# Swapping side chains in a minibinder against ParA

The target is the bacterial chromosome partitioning protein ParA.

Target sequence: MPTISLASSKGGAGKSTTAVVLATELAARGATVTLIDADPNQPVVRWSRKAGKPEGVTVIGDVTEETVSEVIDEAAGQTQFVIVDLEGTASVMVAYAMSRSDLVIIPMQGSELDGVEAAKVIGFIRRQEKAYKLSIPYAVLFTKTPFHNG

Starting minibinder: MVIQIFMPEPYAEKFLKTAKRAIVAAIDDDGNIHVYTKNVTDEEKIEEVRRKGQRLLDALRAME

Predicted complex (target, then binder):
Amino acid sequence: MPTISLASSKGGAGKSTTAVVLATELAARGATVTLIDADPNQPVVRWSRKAGKPEGVTVIGDVTEETVSEVIDEAAGQTQFVIVDLEGTASVMVAYAMSRSDLVIIPMQGSELDGVEAAKVIGFIRRQEKAYKLSIPYAVLFTKTPFHNG
Amino acid sequence: MVIQIFMPEPYAEKFLKTAKRAIVAAIDDDGNIHVYTKNVTDEEKIEEVRRKGQRLLDALRAME
């Protein structure tokens, strides 16, 4: 079952919002989704507590670098999609999650600074590919504005 | 909804087969950007994707 990671070099609601929207849209089409919150600030867990998550979406929090690979593998055996919300580019957890992903989505708004931040994620991916001789497919998703959860 | 996305060119063909409405900025091995569309004729949106793709490419080159 495909595993999709959401990554950015800076923290912010745009990445986590994209992860939630993707999970919600897949569930609305009848898919089962595990949404893993691997961000230390746990924005997806907070979203799930405030807004009733849709049927078909399971949220997992409190993931560590010691557990993230097993959590992803178990989820991939249980739901049709696994979505991982990542924070930053400097941790072992991010490297482990990306290596287990079929696709890394990098949300980007339109500013020059947003382009620099997305490029940092691509640079990290390329270094991981070279260092470990693996392929990590990626795409940069252009977004207009972040969504706000009330 | 029109998906606006940047990816390496080898992935763009597979993505476009499944997309409903999309604008893709695809980067080839030579570092050139090609823009592909599916069911989109809005020139302002297409040019916006091209500009964002170029900004991303410029940032990548500055890191090299």

All structures and outcomes here are computed predictions, and none has been confirmed by experiment.

## 1. L56A

Problem: What happens when L56A shortens a leucine in the binder's second helix?

Solution: Predicted affinity falls sharply. Binder L56 nestles against target A118, A119, I122 and V140, bridging a helix and a strand, whereas alanine only grazes target G115. Binder R55 gains contact with target E112, but that probably cannot make up for the emptied hydrophobic patch. The starting design remains the parent, the design on which the next mutant is built.

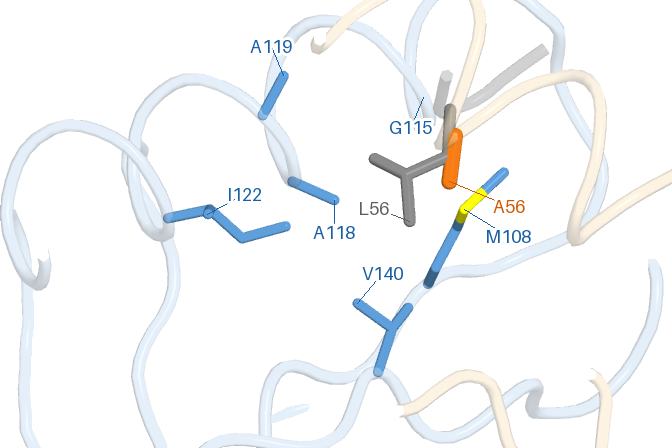
L56A beside target A118, A119, I122 and V140, with the old side chain gray, the new one orange and target residues blue. Only one of the repeated predictions is pictured each time, with dashes for its possible hydrogen bonds; the text counts only contacts that most of the models share.

## 2. F6A and K52R

Problem: How does the binder fare with F6A in its first strand and K52R in its second helix?

Solution: Predicted affinity rises. Alanine keeps the backbone hydrogen bond to target V140 and the contact with F142, though it gives up packing against V140. Arginine retains lysine's contacts with target G110 and F142, reaches Q109, and hydrogen-bonds to the backbones of M108 and T143. Its branched guanidinium group plausibly suits these backbone acceptors, but neither swap is tested alone. This mutant becomes the parent.

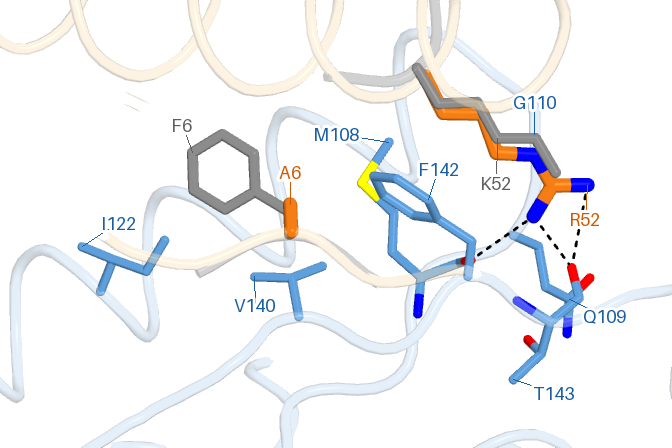
F6A and K52R with target M108, Q109, G110, V140, F142 and T143.

## 3. M7I

Problem: What does M7I do in the binder's first strand?

Solution: The mutant is a poorer predicted binder, so M7 stays. Both the flexible methionine and the branched isoleucine rest against target A139, and the contacts do not explain the difference.

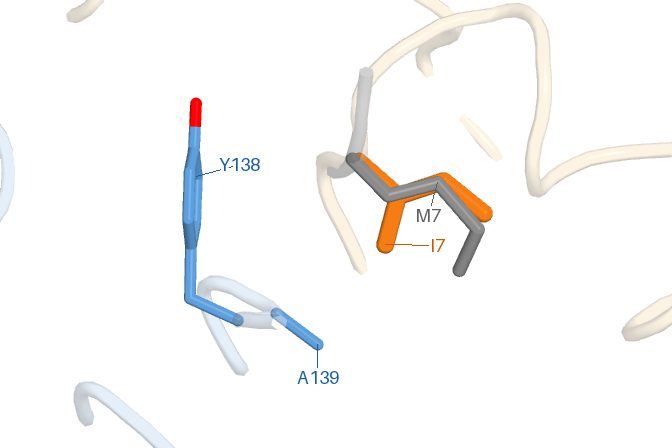
M7I next to target Y138 and A139.

## 4. A6I and R52N

Problem: What follows from pairing A6I in the binder's strand with R52N in its helix?

Solution: Predicted affinity decreases greatly, and the parent stands. Isoleucine keeps the backbone bond to target V140 but shifts its packing from F142 to V140. Asparagine touches target M108 and F142 without arginine's hydrogen bonds, probably because it is too short to make them. Binder L56 also loses contact with target M108. Either swap could contribute to the loss.

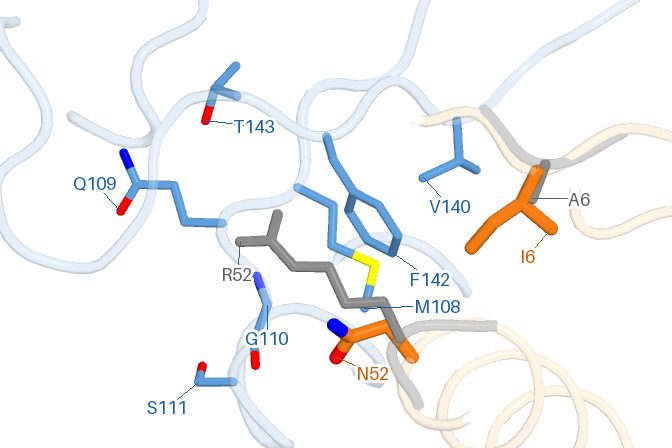
A6I and R52N among target M108, G110, V140, F142 and T143.

## 5. A6I and L60K

Problem: What if A6I comes with L60K, in the binder's second helix?

Solution: The pair is predicted to be very harmful and is dropped. In the parent, binder A6 pairs with the target strand at V140, and binder L60 lies against target A119 and I122. The mutant cannot be placed reliably on the target, so its contacts are unknown. A charged lysine may suit that nonpolar surface poorly, though its effect cannot be separated from that of A6I.

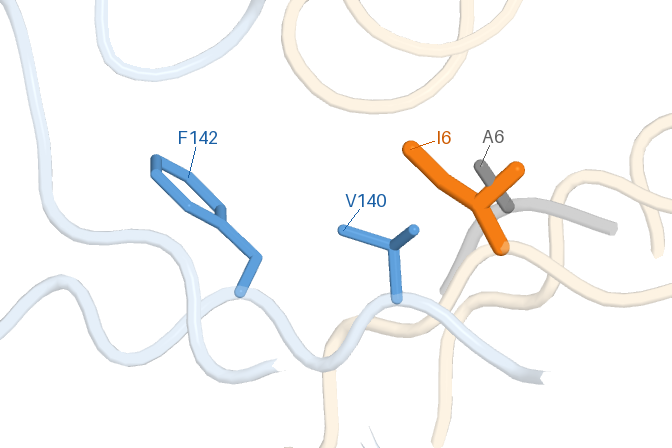
A6I with target V140 and F142.

## 6. A6L and L60F

Problem: How do the same binder positions respond to the larger nonpolar side chains of A6L and L60F?

Solution: Predicted affinity falls steeply, leaving the parent in place. Both positions keep their contacts, with leucine adding packing against target V140 and phenylalanine reaching target R126. However, binder R52 loses its hydrogen bond to target M108 and its contact with Q109. The added bulk may disturb the fit around that arginine.

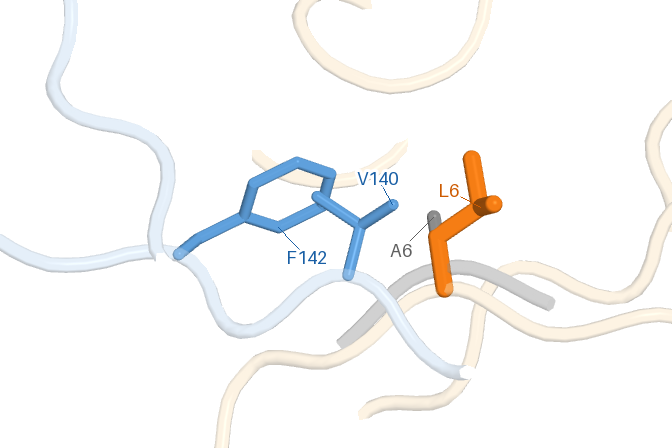
A6L beside target V140 and F142.

## 7. I5V

Problem: What is the effect of I5V, which trims a side chain in the binder's first strand?

Solution: Predicted affinity is essentially unchanged. Isoleucine touches target A139, while valine meets V140 and L141 along the same target strand. Both are branched residues that favor strands, which may make them interchangeable here. The parent keeps I5.

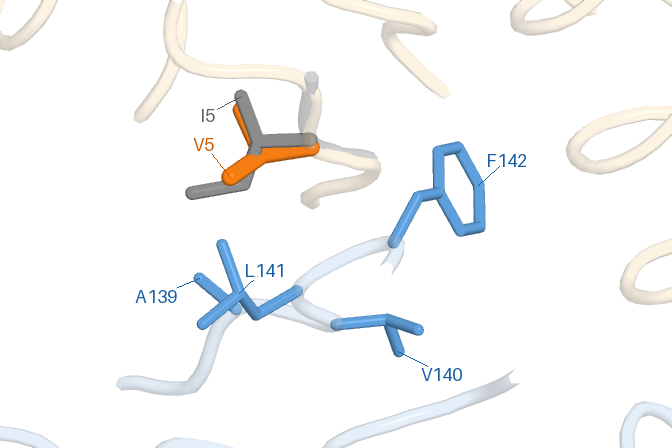
I5V along target A139, V140, L141 and F142.

## 8. M63Q

Problem: What comes of M63Q, near the end of the binder's second helix?

Solution: The mutant is a better predicted binder. Methionine leans on target A119 and K120. Glutamine gives up K120 but stays against A119 and hydrogen-bonds to its backbone. An amide of similar length probably helps by supplying a donor that the methionine side chain lacks. M63Q is carried forward.

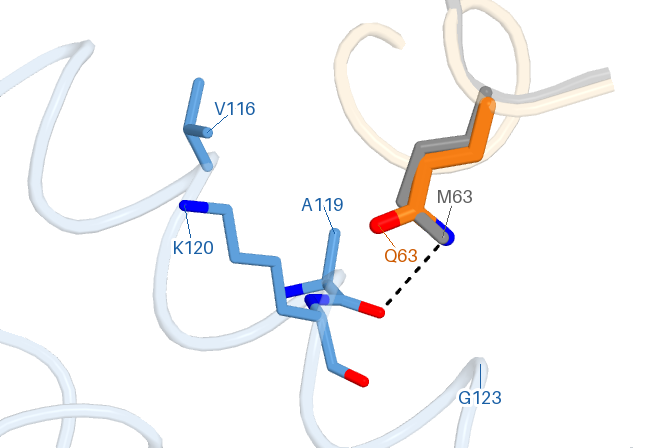
M63Q near target V116, A119, K120 and G123.

## 9. A6G and R52D

Problem: How does the new parent take A6G in its strand together with R52D in its helix?

Solution: Predicted affinity decreases sharply, and neither swap is kept. No dependable bound arrangement emerges, so there are no new contacts to compare. Aspartate's side chain cannot donate the hydrogen bonds that arginine makes to target M108 and T143, and glycine may loosen the binder strand that pairs with target V140. Either could account for the result.

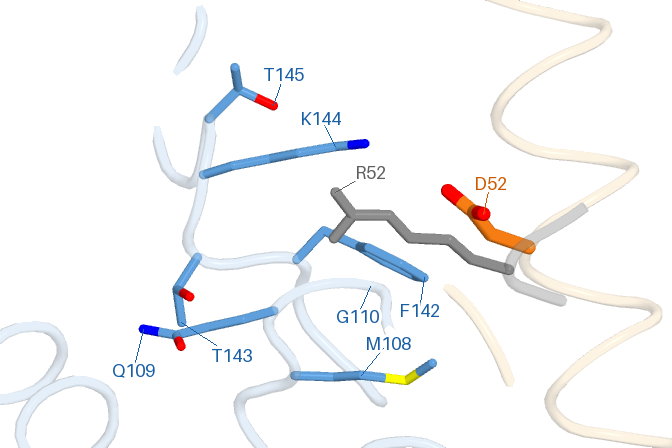
R52D with target M108, Q109, G110, F142 and T143.

## 10. R55Y and A59L

Problem: What do R55Y and A59L do on neighboring turns of the binder's second helix?

Solution: Together they are predicted to be harmful, so the parent stays. Tyrosine trades arginine's backbone bond to target G110 and contact with S111 for a backbone bond and packing at E112. Leucine keeps target V116 and adds G115.

Elsewhere, binder R52 gains a bond to target Q109 but loses its T143 bond and G110 contact. Binder I5 gains target L141, while binder L56 loses target M108. The losses may outweigh the gains, but neither swap can be singled out.

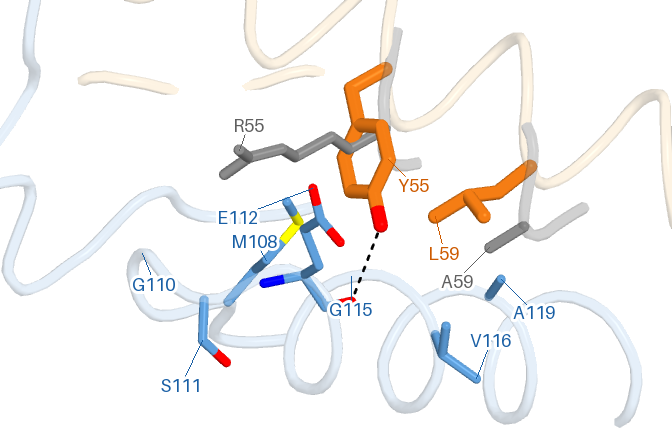
R55Y and A59L facing target G110, S111, E112, G115 and V116.

## 11. Q4R

Problem: What happens when Q4R puts a positive charge on the binder's first strand?

Solution: The swap is predicted to be harmless but brings no clear gain, and Q4 stays. Both residues pair backbone to backbone with target F142 and lie against it. Arginine adds a further hydrogen bond to that backbone, apparently worth little here.

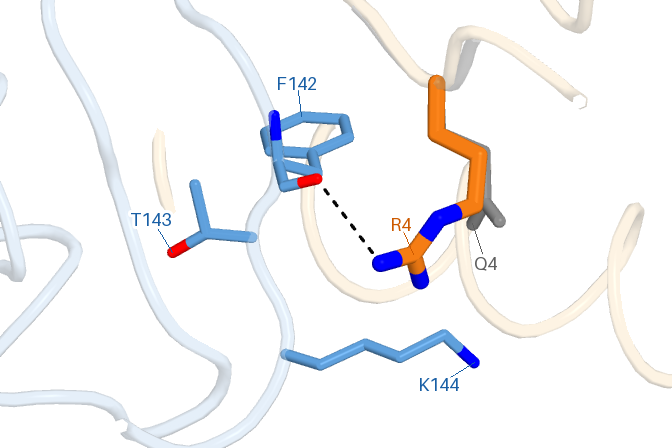
Q4R beside target F142, T143 and K144.

## 12. I27E

Problem: How does I27E, in the binder's second strand, affect the design?

Solution: The mutant is a far poorer predicted binder and is set aside. Isoleucine has no consistent contact with the target, and glutamate only brushes target R126, so the contacts offer little explanation. One possibility is that I27 supports the binder's own fold, which a charge would unsettle.

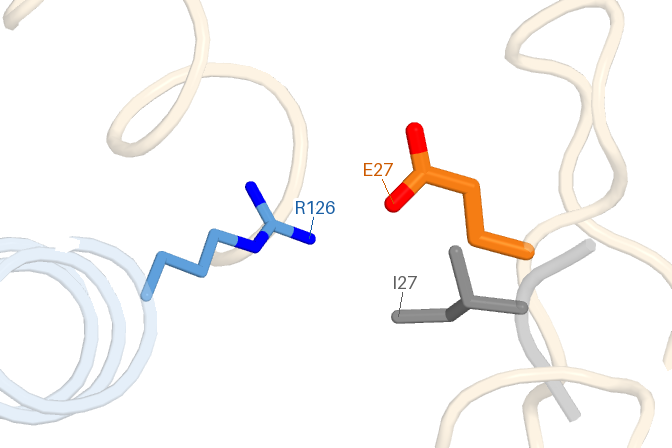
I27E with target R126.

## 13. R55L

Problem: What results from R55L, which removes a charge from the binder's second helix?

Solution: Predicted affinity increases. Leucine settles against target E112, giving up arginine's contact with S111 and hydrogen bond to the G110 backbone. Binder R51 now bonds to target G110 instead, so the design seems to gain packing while that loop keeps a polar partner. This mutant becomes the parent.

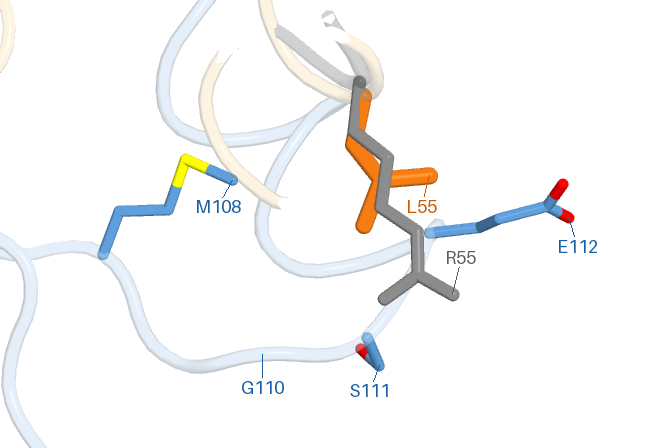
R55L near target M108, G110, S111 and E112.

## 14. Q4N and A59T

Problem: How does the binder fare with Q4N in its first strand and A59T in its second helix?

Solution: Predicted affinity falls a long way, and the parent is retained. Asparagine preserves glutamine's backbone pairing and packing with target F142. Threonine adds target G115 and A119 to alanine's V116 contact, and binder L55 gains target M108. Yet binder Q63 loses both its bond and its packing with target A119. Threonine may crowd the meeting of the two helices, although Q4N could share the blame.

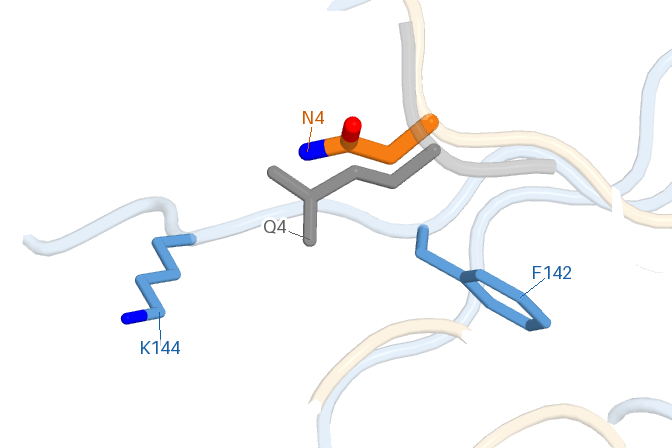
Q4N next to target F142 and K144.

## 15. L55E

Problem: What does L55E do in the binder's second helix?

Solution: Predicted affinity decreases, so L55 stays. Where leucine rests against target E112, glutamate only skims M108, S111 and E112, perhaps because the two acidic side chains repel. Binder R51 loses its bond to target G110, and binder R52 stops packing against target Q109 and G110. A new R52 bond to the Q109 backbone and a contact between binder I5 and target L141 apparently do not compensate.

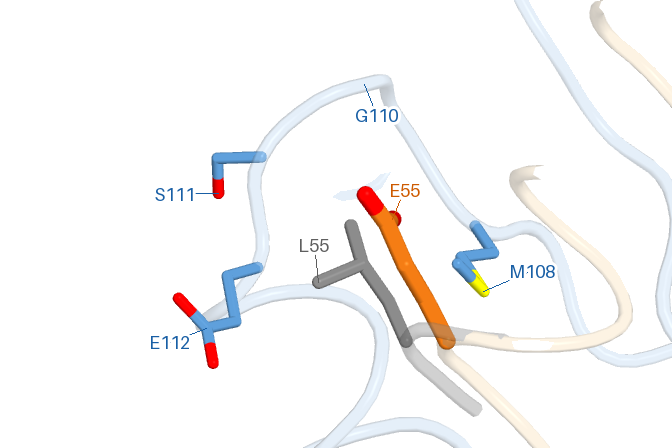
L55E among target M108, G110, S111 and E112.

## 16. Q4L

Problem: What if Q4L places a nonpolar side chain on the binder's first strand?

Solution: Predicted affinity holds about level, and the parent keeps Q4. Leucine maintains the backbone pairing and packing with target F142 and also touches T145. Binder E44 and K45 gain contact with target F147, and binder R52 bonds to the backbone of target K144. As with Q4R, added contacts bring no clear benefit.

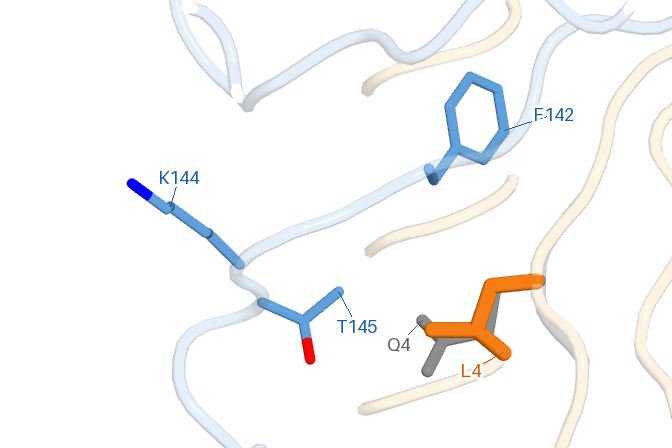
Q4L with target F142, K144 and T145.

## 17. A6M and R52Y

Problem: What follows from A6M in the binder's strand combined with R52Y in its helix?

Solution: The combination is predicted to be strongly harmful and is not kept. Methionine holds the backbone bond to target V140 but packs there instead of against F142. Tyrosine still meets target G110 and F142, yet lacks arginine's Q109 contact and bonds to M108 and T143. Binder R51 loses its bond to target G110, while binder Q63 gains one to target K120. The ring probably cannot replace arginine's donors, though A6M may also matter.

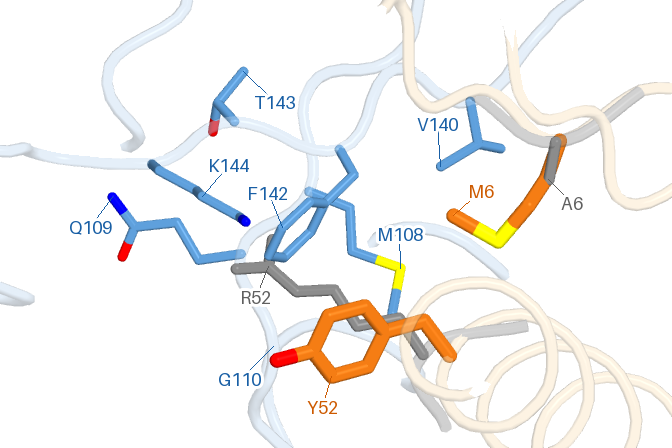
A6M and R52Y with target M108, G110, V140, F142 and T143.

## What ParA wants from a binder

The best design comes from mutant 13. It carries F6A, K52R, R55L and M63Q and is a far better predicted binder than the start, with a confidently modelled interface.

Final sequence: MVIQIAMPEPYAEKFLKTAKRAIVAAIDDDGNIHVYTKNVTDEEKIEEVRRRGQLLLDALRAQE

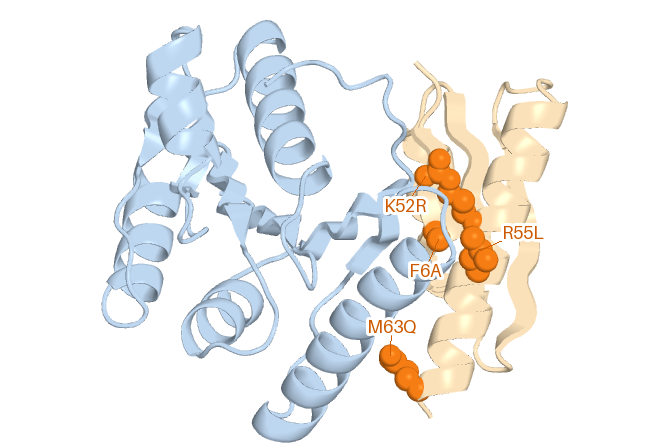
The final complex, with the target pale blue, the binder pale orange and side chains that differ from the start as orange spheres.

The predictions favor a binder strand that pairs with target F142 and V140 through the backbones of positions 4 and 6. Binder position 4 accepts glutamine, arginine or leucine, position 5 accepts isoleucine or valine, and position 7 prefers methionine to isoleucine. The favored pair at binder positions 6 and 52 is a small alanine with an arginine that bonds to the target backbone at M108 and T143, although neither position is ever changed alone.

Along the binder's second helix, the predictions favor leucine at 56 to fill the hydrophobic patch, leucine at 55 against target E112, and glutamine at 63 to bond with target A119. They argue against shrinking binder L56 to alanine or putting glutamate at 27 or 55. Binder R52, A59 and L60 also appear best left as they are, though that evidence comes only from paired swaps.